The target is an element excision factor XisI family protein from Xanthocytophaga. Its binding site combines strands with neighbouring loops and was approached by an 88-residue helical minibinder. All structures and binding effects described here were predicted computationally, and none is an experimental result.

Target sequence: MATLEKEKKGVKSKLEAKQKTIKEVLTSYTKGGYGNTKDLKNVAVFDDERSRYLVMVQGLDKEGQRINDIFCHVEILTDGIILIMENNSDEEITEDLVKKGIKREEITNTNLLFYS

Starting binder sequence: MSERIRRLAEEFFERHIRRELEYYFSSGSDFAAFIDSNEVVAELMREFLDFAEDYSPEELEEIRADAYLRFQIRVRFRERLREFKRSR

Co-folded model of the target and the binder:
């Protein structure tokens, strides 16, 4: 009983630490702008409950086109693995996470998880 | 993204990538399930920059200077890969 409760608390604490780290890294991608298009910005969309973390590019580009596209999309799977679901940016998301203390073996790319 | 660069990216894809995709699907490999992965999009971007260096150095300089443009190109490549995957 006490061992199970300690194990559950340890898993929750590790999850919360990963969530915090992912949000810190992805927030850093929203700090700049697109210098040649002032109506275009990176917007963070974070859902801790479902462990889904997105940065979107939103607004109007210089040709006047409405933009609402994924800059990047990161998830934490039920086994605690961080999945980089999509990355359309120049950012090295894996390396940025590793710099913040995430183990490289806990991070995976979408090419290993889309088998259907 | 400017019409010139959009056309350059489409020409690159049609002339240099479509045959490789047909190979991956015909080989019976697991690659078909992940042709629209981050690794494939990153590889396409690298190959596209090489293509642009040979054929359109002026457009290459524009692409190198503009992060939003590189983002748009990656999004377009992922769209093309997904379209190919759906057509199978």
């Amino acid at each position: 009983m006490a061992t199970l409760e300690k194990e559950k608390k340890g898993v929750k604490s590790k999850l919360e630490a990963k969530q915090k780290t992912i949000k810190e890294v992805l927030t850093s991608y929203t700090k700049g702008g697109y210098g040649n298009t002032k109506d275009l910005k990176n917007v963070a969309v974070f859902d801790d409950e479902r462990s889904r973390y997105l940065v979107m590019v939103q607004g109007l580009d210089k040709e006047g086109q409405r933009i609402n596209d994924i800059f990047c999309h990161v998830e934490i799977l039920t086994d605690g693995i961080i999945l980089i679901m999509e990355n359309n940016s120049d950012e090295e998301i894996t390396e940025d996470l590793v710099k913040k203390g995430i183990k490289r073996e806990e991070i995976t790319n979408t090419n290993l998880l889309f088998y259907s | 993204m400017s019409e010139r660069i959009r056309r350059l990216a489409e020409e690159f894809f049609e002339r240099h990538i479509r045959r490789e995709l047909e190979y991956y699907f015909s080989s019976g490999s697991d690659f078909a399930a992940f042709i629209d992965s981050n690794e494939v999009v990153a590889e396409l971007m690298r190959e596209f920059l090489d293509f642009a260096e040979d054929y359109s150095p002026e457009e290459l300089e524009e692409i190198r200077a503009d992060a939003y443009l590189r983002f748009q190109i990656r999004v377009r490549f992922r769209e093309r890969l997904r379209e190919f995957k759906r057509s199978r």

At the start, binder Tyr68 and Phe71 in helix 4 covered a largely hydrophobic patch that included target Tyr34, Leu40, Val57, Ile67 and Phe71. Binder Arg70 and Arg74 formed salt bridges with target Asp90, and binder Arg78 and Arg82 with target Glu86. In helix 2, binder Asn38 hydrogen-bonded to target Asn109 and the backbone of Ile84 and Asn87.

## Variant 1: positions 66 and 71

Mutating aspartate 66 to tyrosine and phenylalanine 71 to isoleucine caused a large predicted loss of affinity. Binder Asp66, in a loop, had hydrogen-bonded to target Asn36, while binder Phe71 had touched target Val57, Asp69, Ile70, Phe71 and Asn88. No reliable pose emerged, and the starting design remained the current lead.

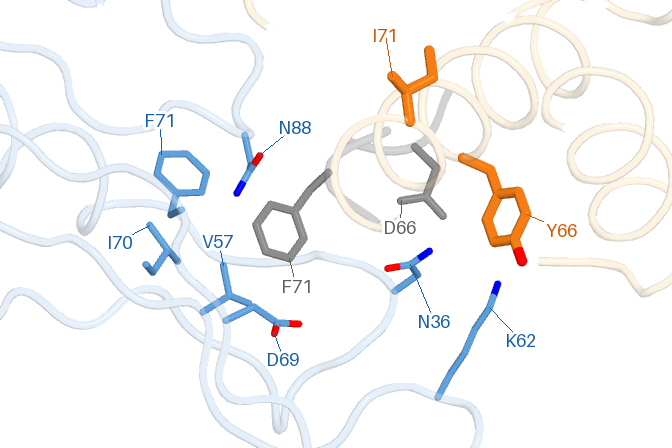
Binder Tyr66 and Ile71 overlaid on the earlier pose near target Asn36, Val57 and Phe71, with old side chains gray, new ones orange and target residues blue. Here and below, any dashes link polar atoms that lie close in one sampled model; the text goes by what most predictions agree on, which may be fewer bonds.

## Variant 2: position 71

With phenylalanine 71 to isoleucine alone, predicted affinity increased. The smaller, branched side chain contacted target Tyr34, Phe71 and Asn88. Binder Tyr68 gained a hydrogen bond to target Asp69, and binder Phe34 reached target Thr110, suggesting that less bulk let the binder settle closer. This variant became the current lead and implicated Tyr66 in the previous loss.

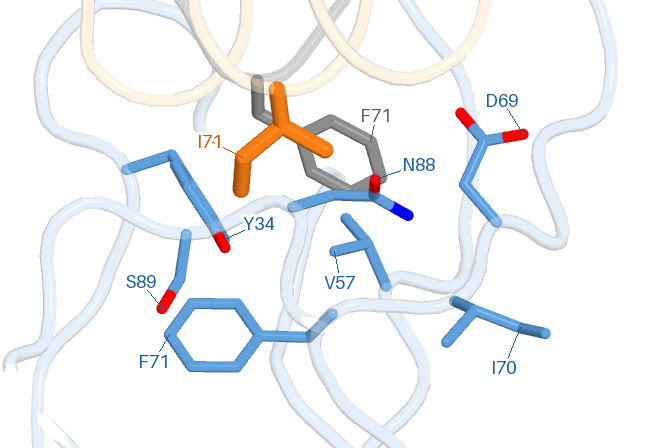
Phenylalanine 71 to isoleucine, with target Tyr34, Phe71 and Asn88.

## Variant 3: positions 34, 66, 71 and 82

Combining phenylalanine 34 to methionine, aspartate 66 to serine, isoleucine 71 to methionine and arginine 82 to glutamate was computed to be strongly unfavorable. Binder Ser66 kept the bond to target Asn36, and Met71 exchanged target Tyr34 for Val57 and Asp69. Loop residue 34 lost target Thr110 and Leu112. Both salt bridges to target Glu86 disappeared, plausibly through repulsion by binder Glu82, although no mutation was isolated.

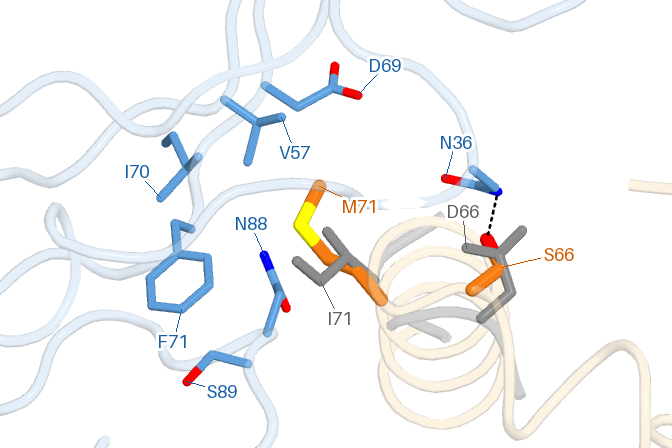
Isoleucine 71 to methionine and aspartate 66 to serine, with target Asn36, Val57 and Phe71.

## Variant 4: positions 44 and 75

Leucine 44 to isoleucine with valine 75 to isoleucine gave a predicted gain. Binder residue 44, in helix 2, had no persistent target contact in either form. In helix 4, Ile75 kept target Asn88 and added Asp69. Its extra carbon may have improved the fit, but the mutations were not separated. Both entered the current lead.

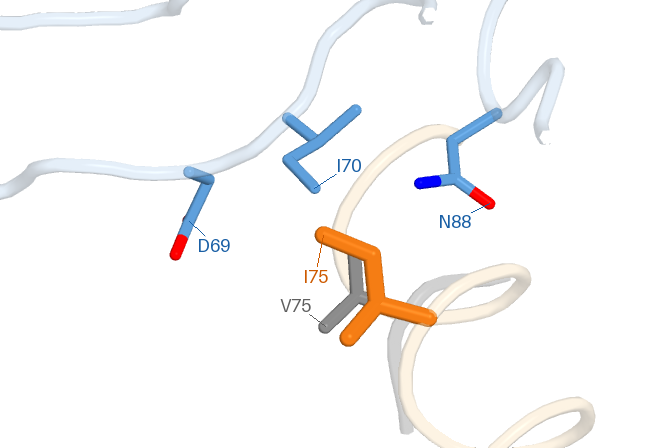
Valine 75 to isoleucine, with target Asp69, Ile70 and Asn88.

## Variant 5: positions 68 and 71

After tyrosine 68 to histidine and isoleucine 71 to tyrosine, predicted affinity decreased sharply. Binder Tyr68 had rested against target Tyr34, Leu40, Val57 and Ile67, and Ile71 also touched Tyr34. The new pose was uncertain. Histidine may have been too polar for this patch, or tyrosine too bulky at 71.

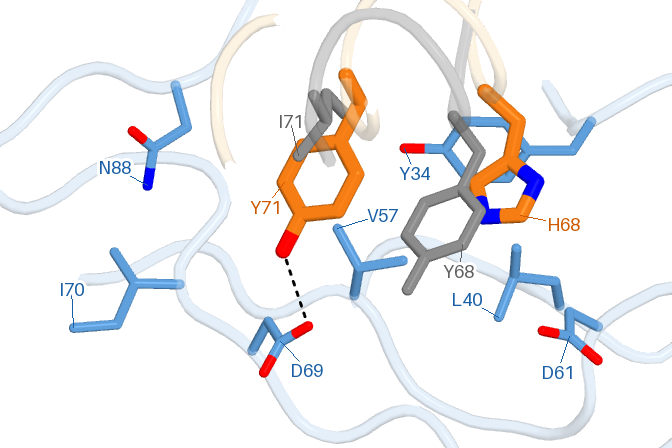
Tyrosine 68 to histidine and isoleucine 71 to tyrosine, with target Tyr34, Leu40 and Val57.

## Variant 6: position 68

Tyrosine 68 to phenylalanine left predicted affinity essentially unchanged. The ring kept its hydrophobic partners but lost its contact and hydrogen bond with target Asp69, so the hydroxyl appeared dispensable. The current lead retained tyrosine.

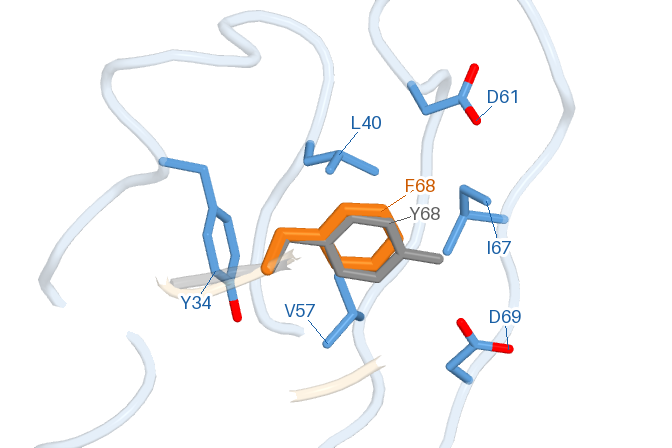
Tyrosine 68 to phenylalanine, with target Tyr34, Leu40, Val57, Ile67 and Asp69.

## Variant 7: positions 33 and 75

The predicted effect of alanine 33 to glycine with isoleucine 75 to valine was strongly negative. Binder loop residue Ala33 had only grazed target Tyr115, while Ile75 had contacted target Asp69 and Asn88. No dependable pose was found. Since earlier designs had accommodated Val75, added loop flexibility from glycine may have contributed.

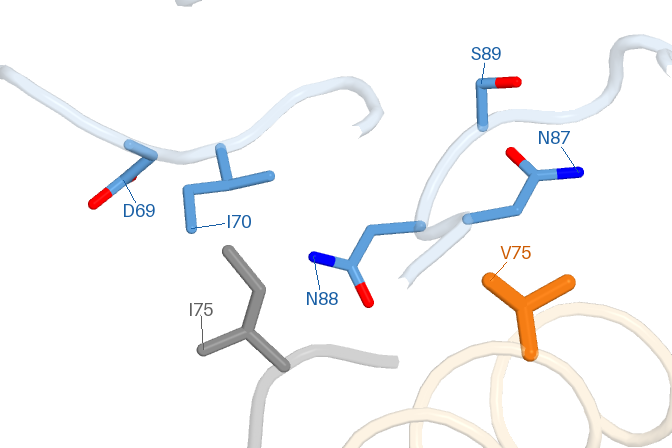
Isoleucine 75 to valine overlaid on the earlier pose, with target Asp69 and Asn88.

## Variant 8: positions 36, 66, 71 and 82

Aspartate 36 to tyrosine, aspartate 66 to leucine, isoleucine 71 to tyrosine and arginine 82 to lysine together produced a large predicted loss. Binder loop residue Asp36 had lacked a stable partner, whereas Asp66 and Arg82 had formed salt bridges with target Lys62 and Glu86, respectively. The pose became unreliable. Leucine cannot form a salt bridge and Tyr71 may have crowded the interface, but the cause remained unresolved.

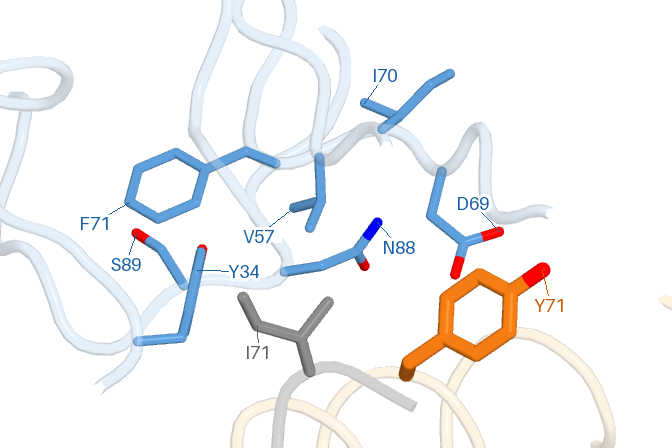
Isoleucine 71 to tyrosine overlaid on the earlier pose, with target Tyr34, Phe71 and Asn88.

## Variant 9: position 37

Serine 37 to alanine was computed to be highly unfavorable. Binder Ser37, at the beginning of helix 2, had only brushed target Asn109, yet the variant could not be placed with confidence. That marginal contact did not explain the result.

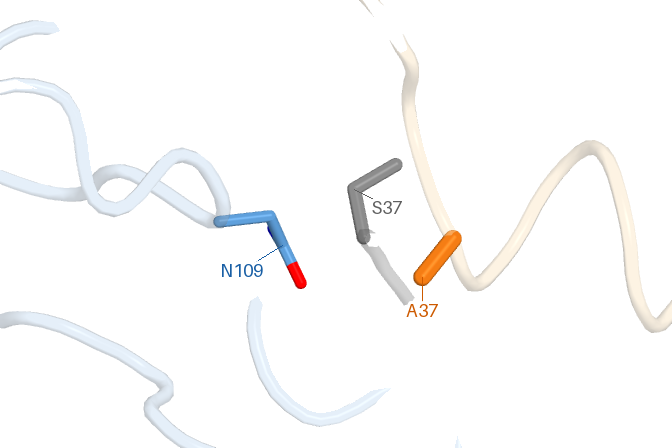
Serine 37 to alanine overlaid on the earlier pose, with target Asn109.

## Variant 10: positions 68 and 78

Predicted affinity decreased greatly with tyrosine 68 to leucine and arginine 78 to tyrosine. Binder Arg78, in helix 4, had bridged to target Glu86 and hydrogen-bonded to Asn88 and the Asn87 backbone. Tyrosine lacks that charge, and leucine offers less surface than the ring at 68. Either could have mattered, and the new pose was uncertain.

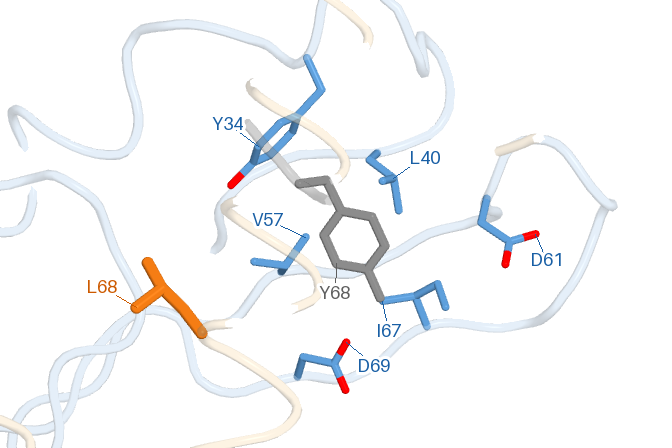
Tyrosine 68 to leucine overlaid on the earlier pose, with target Tyr34, Leu40, Val57 and Ile67.

## Variant 11: position 34

A large predicted loss followed phenylalanine 34 to threonine. Binder Phe34 had leaned on target Thr110 and Leu112, whereas threonine held no lasting contact and the binder shifted. Methionine had also lost these contacts, suggesting that the ring anchored the loop in this pose.

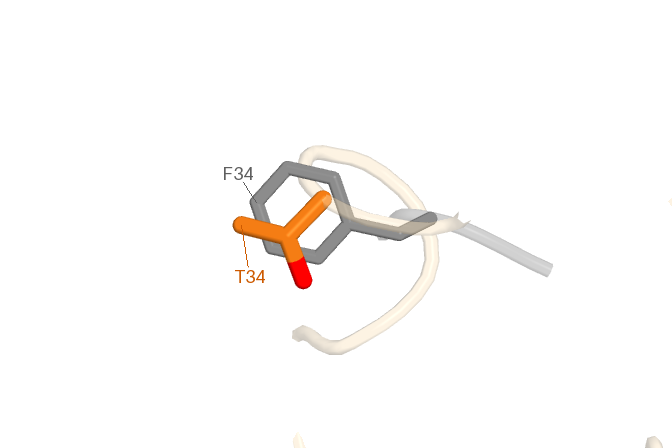
Phenylalanine 34 to threonine, with the old binder overlaid on the new pose and no target residue near enough to show.

## Variant 12: positions 35, 37, 76 and 85

For isoleucine 35 to alanine, serine 37 to alanine, arginine 76 to leucine and lysine 85 to valine, the predicted effect was positive. The pose shifted. Binder loop residue 35, previously unengaged, formed a backbone-to-backbone hydrogen bond with target Leu112, as did Ala32. Binder Ala37 bonded likewise to target Thr110 and touched Tyr115.

In helix 4, binder Val85 replaced the lysine's hydrogen bond to target Tyr115 with packing against Leu112, Tyr115 and Ser116, while residue 76 remained without steady contact. Binder Phe25 and Phe31 also closed around target Leu112, and the salt bridge from binder Arg82 to target Glu86 was lost.

Small side chains may have let the two backbones meet, but Ala37 alone had been unfavorable, so its effect evidently depended on context. All four mutations entered the current lead.

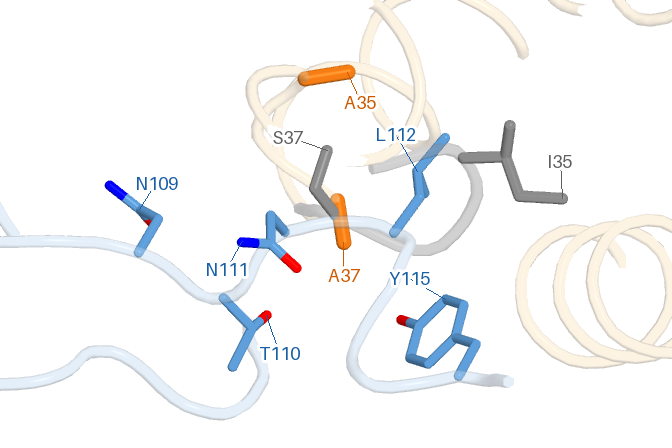
Isoleucine 35 to alanine and serine 37 to alanine, with target Thr110, Leu112 and Tyr115.

## Variant 13: position 74

Arginine 74 to glutamate decreased predicted affinity steeply. Binder Arg74, in helix 4, had lain against target Asn88 and formed a salt bridge with Asp90. No trustworthy pose remained, probably because charge reversal turned attraction into repulsion.

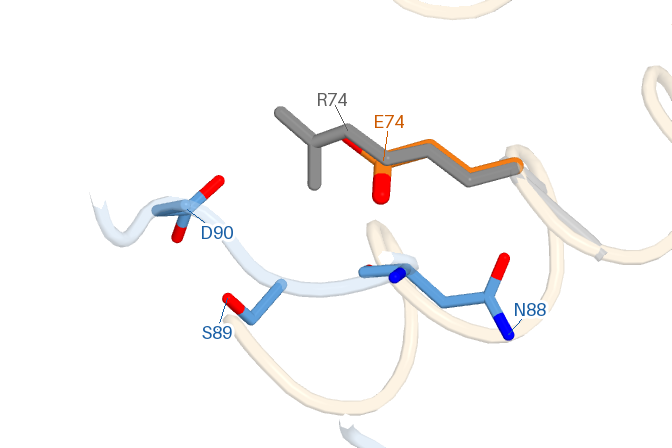
Arginine 74 to glutamate overlaid on the earlier pose, with target Asn88, Ser89 and Asp90.

## Variant 14: positions 37 and 71

Alanine 37 to methionine with isoleucine 71 to methionine was computed to be unfavorable. Binder Met37 kept the backbone bond to target Thr110 but touched Leu112 instead of Tyr115, and Met71 again gave up target Tyr34. Binder Arg78 also lost target Tyr115, and Ala33 lost target Leu113. Either longer side chain could have disturbed the fit.

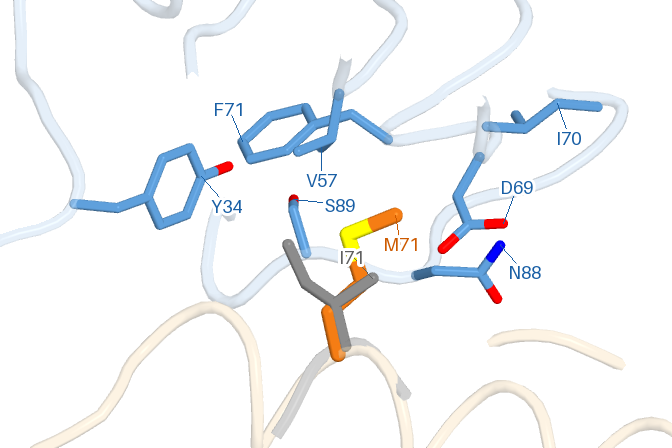
Isoleucine 71 to methionine, with target Tyr34, Val57, Asp69 and Phe71.

## Variant 15: position 74

The predicted effect of arginine 74 to lysine was neutral. Lysine preserved the contact with target Asn88 and the salt bridge to Asp90, adding a hydrogen bond to the Ser89 backbone. Positive charge therefore seemed to be the main requirement. The current lead kept arginine.

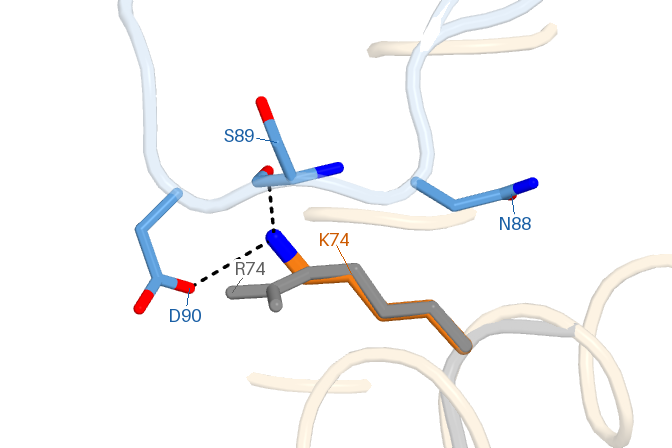
Arginine 74 to lysine, with target Asn88, Ser89 and Asp90.

## Variant 16: positions 36, 37, 40 and 62

Aspartate 36 to serine, alanine 37 to valine, valine 40 to isoleucine and glutamate 62 to lysine brought no appreciable predicted change. Binder residue 36 lost its hydrogen bond to target Asn109, and Arg78 lost packing against target Tyr115. Binder Val37 added target Asn111 and Leu112, and Ile40 in helix 2 met Leu112 more fully. Residue 62, in helix 3, had no steady contact either way. These changes may have cancelled, and the current lead stood.

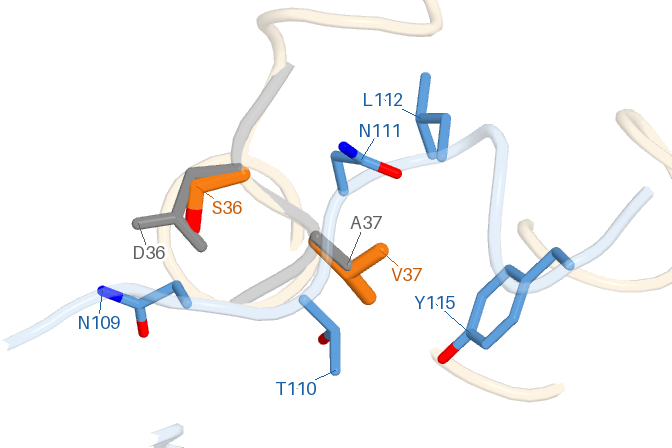
Alanine 37 to valine and aspartate 36 to serine, with target Asn109, Thr110, Leu112 and Tyr115.

## Final design and target preferences

Variant 12 was the best design overall, with a confidently modelled interface and a large predicted gain over the start. It carried Ala35, Ala37, Ile44, Ile71, Ile75, Leu76 and Val85.

Final binder sequence: MSERIRRLAEEFFERHIRRELEYYFSSGSDFAAFADANEVVAEIMREFLDFAEDYSPEELEEIRADAYLRIQIRILFRERLREFVRSR

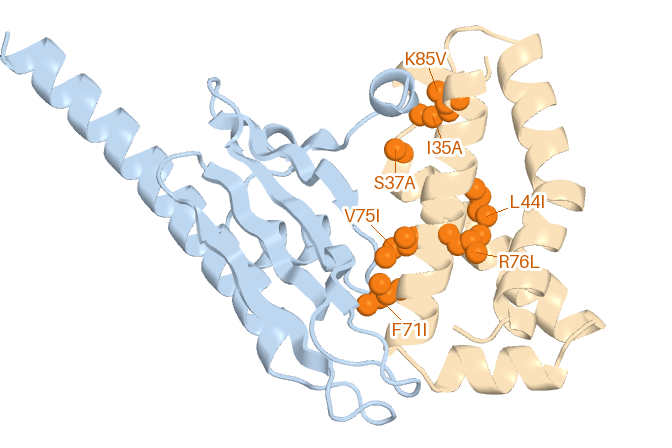
The final complex, with the target pale blue, the binder pale orange and side chains differing from the start as orange spheres.

At the hydrophobic patch around target Tyr34, the predictions favored tyrosine or phenylalanine at binder position 68 and isoleucine at 71, with Ile75 nearby. At the acidic edge, they favored arginine or lysine at binder 74 for target Asp90. Binder Arg70, Arg78 and Asn38 supplied further polar contacts, though none was varied alone.

Around target Leu112 and Tyr115, the predictions favored small residues at binder 35 and 37 with valine at 85, introduced together, alongside backbone hydrogen bonding and nonpolar cover from binder Phe25, Phe31 and Leu81.

They argued against a negative charge at binder 74 and, in the earlier pose, against threonine at 34 or alanine at 37 alone. On the weaker evidence of combined mutations, they also disfavored bulky hydrophobic residues at 66, histidine or leucine at 68, methionine or tyrosine at 71, and loss of positive charge facing target Glu86.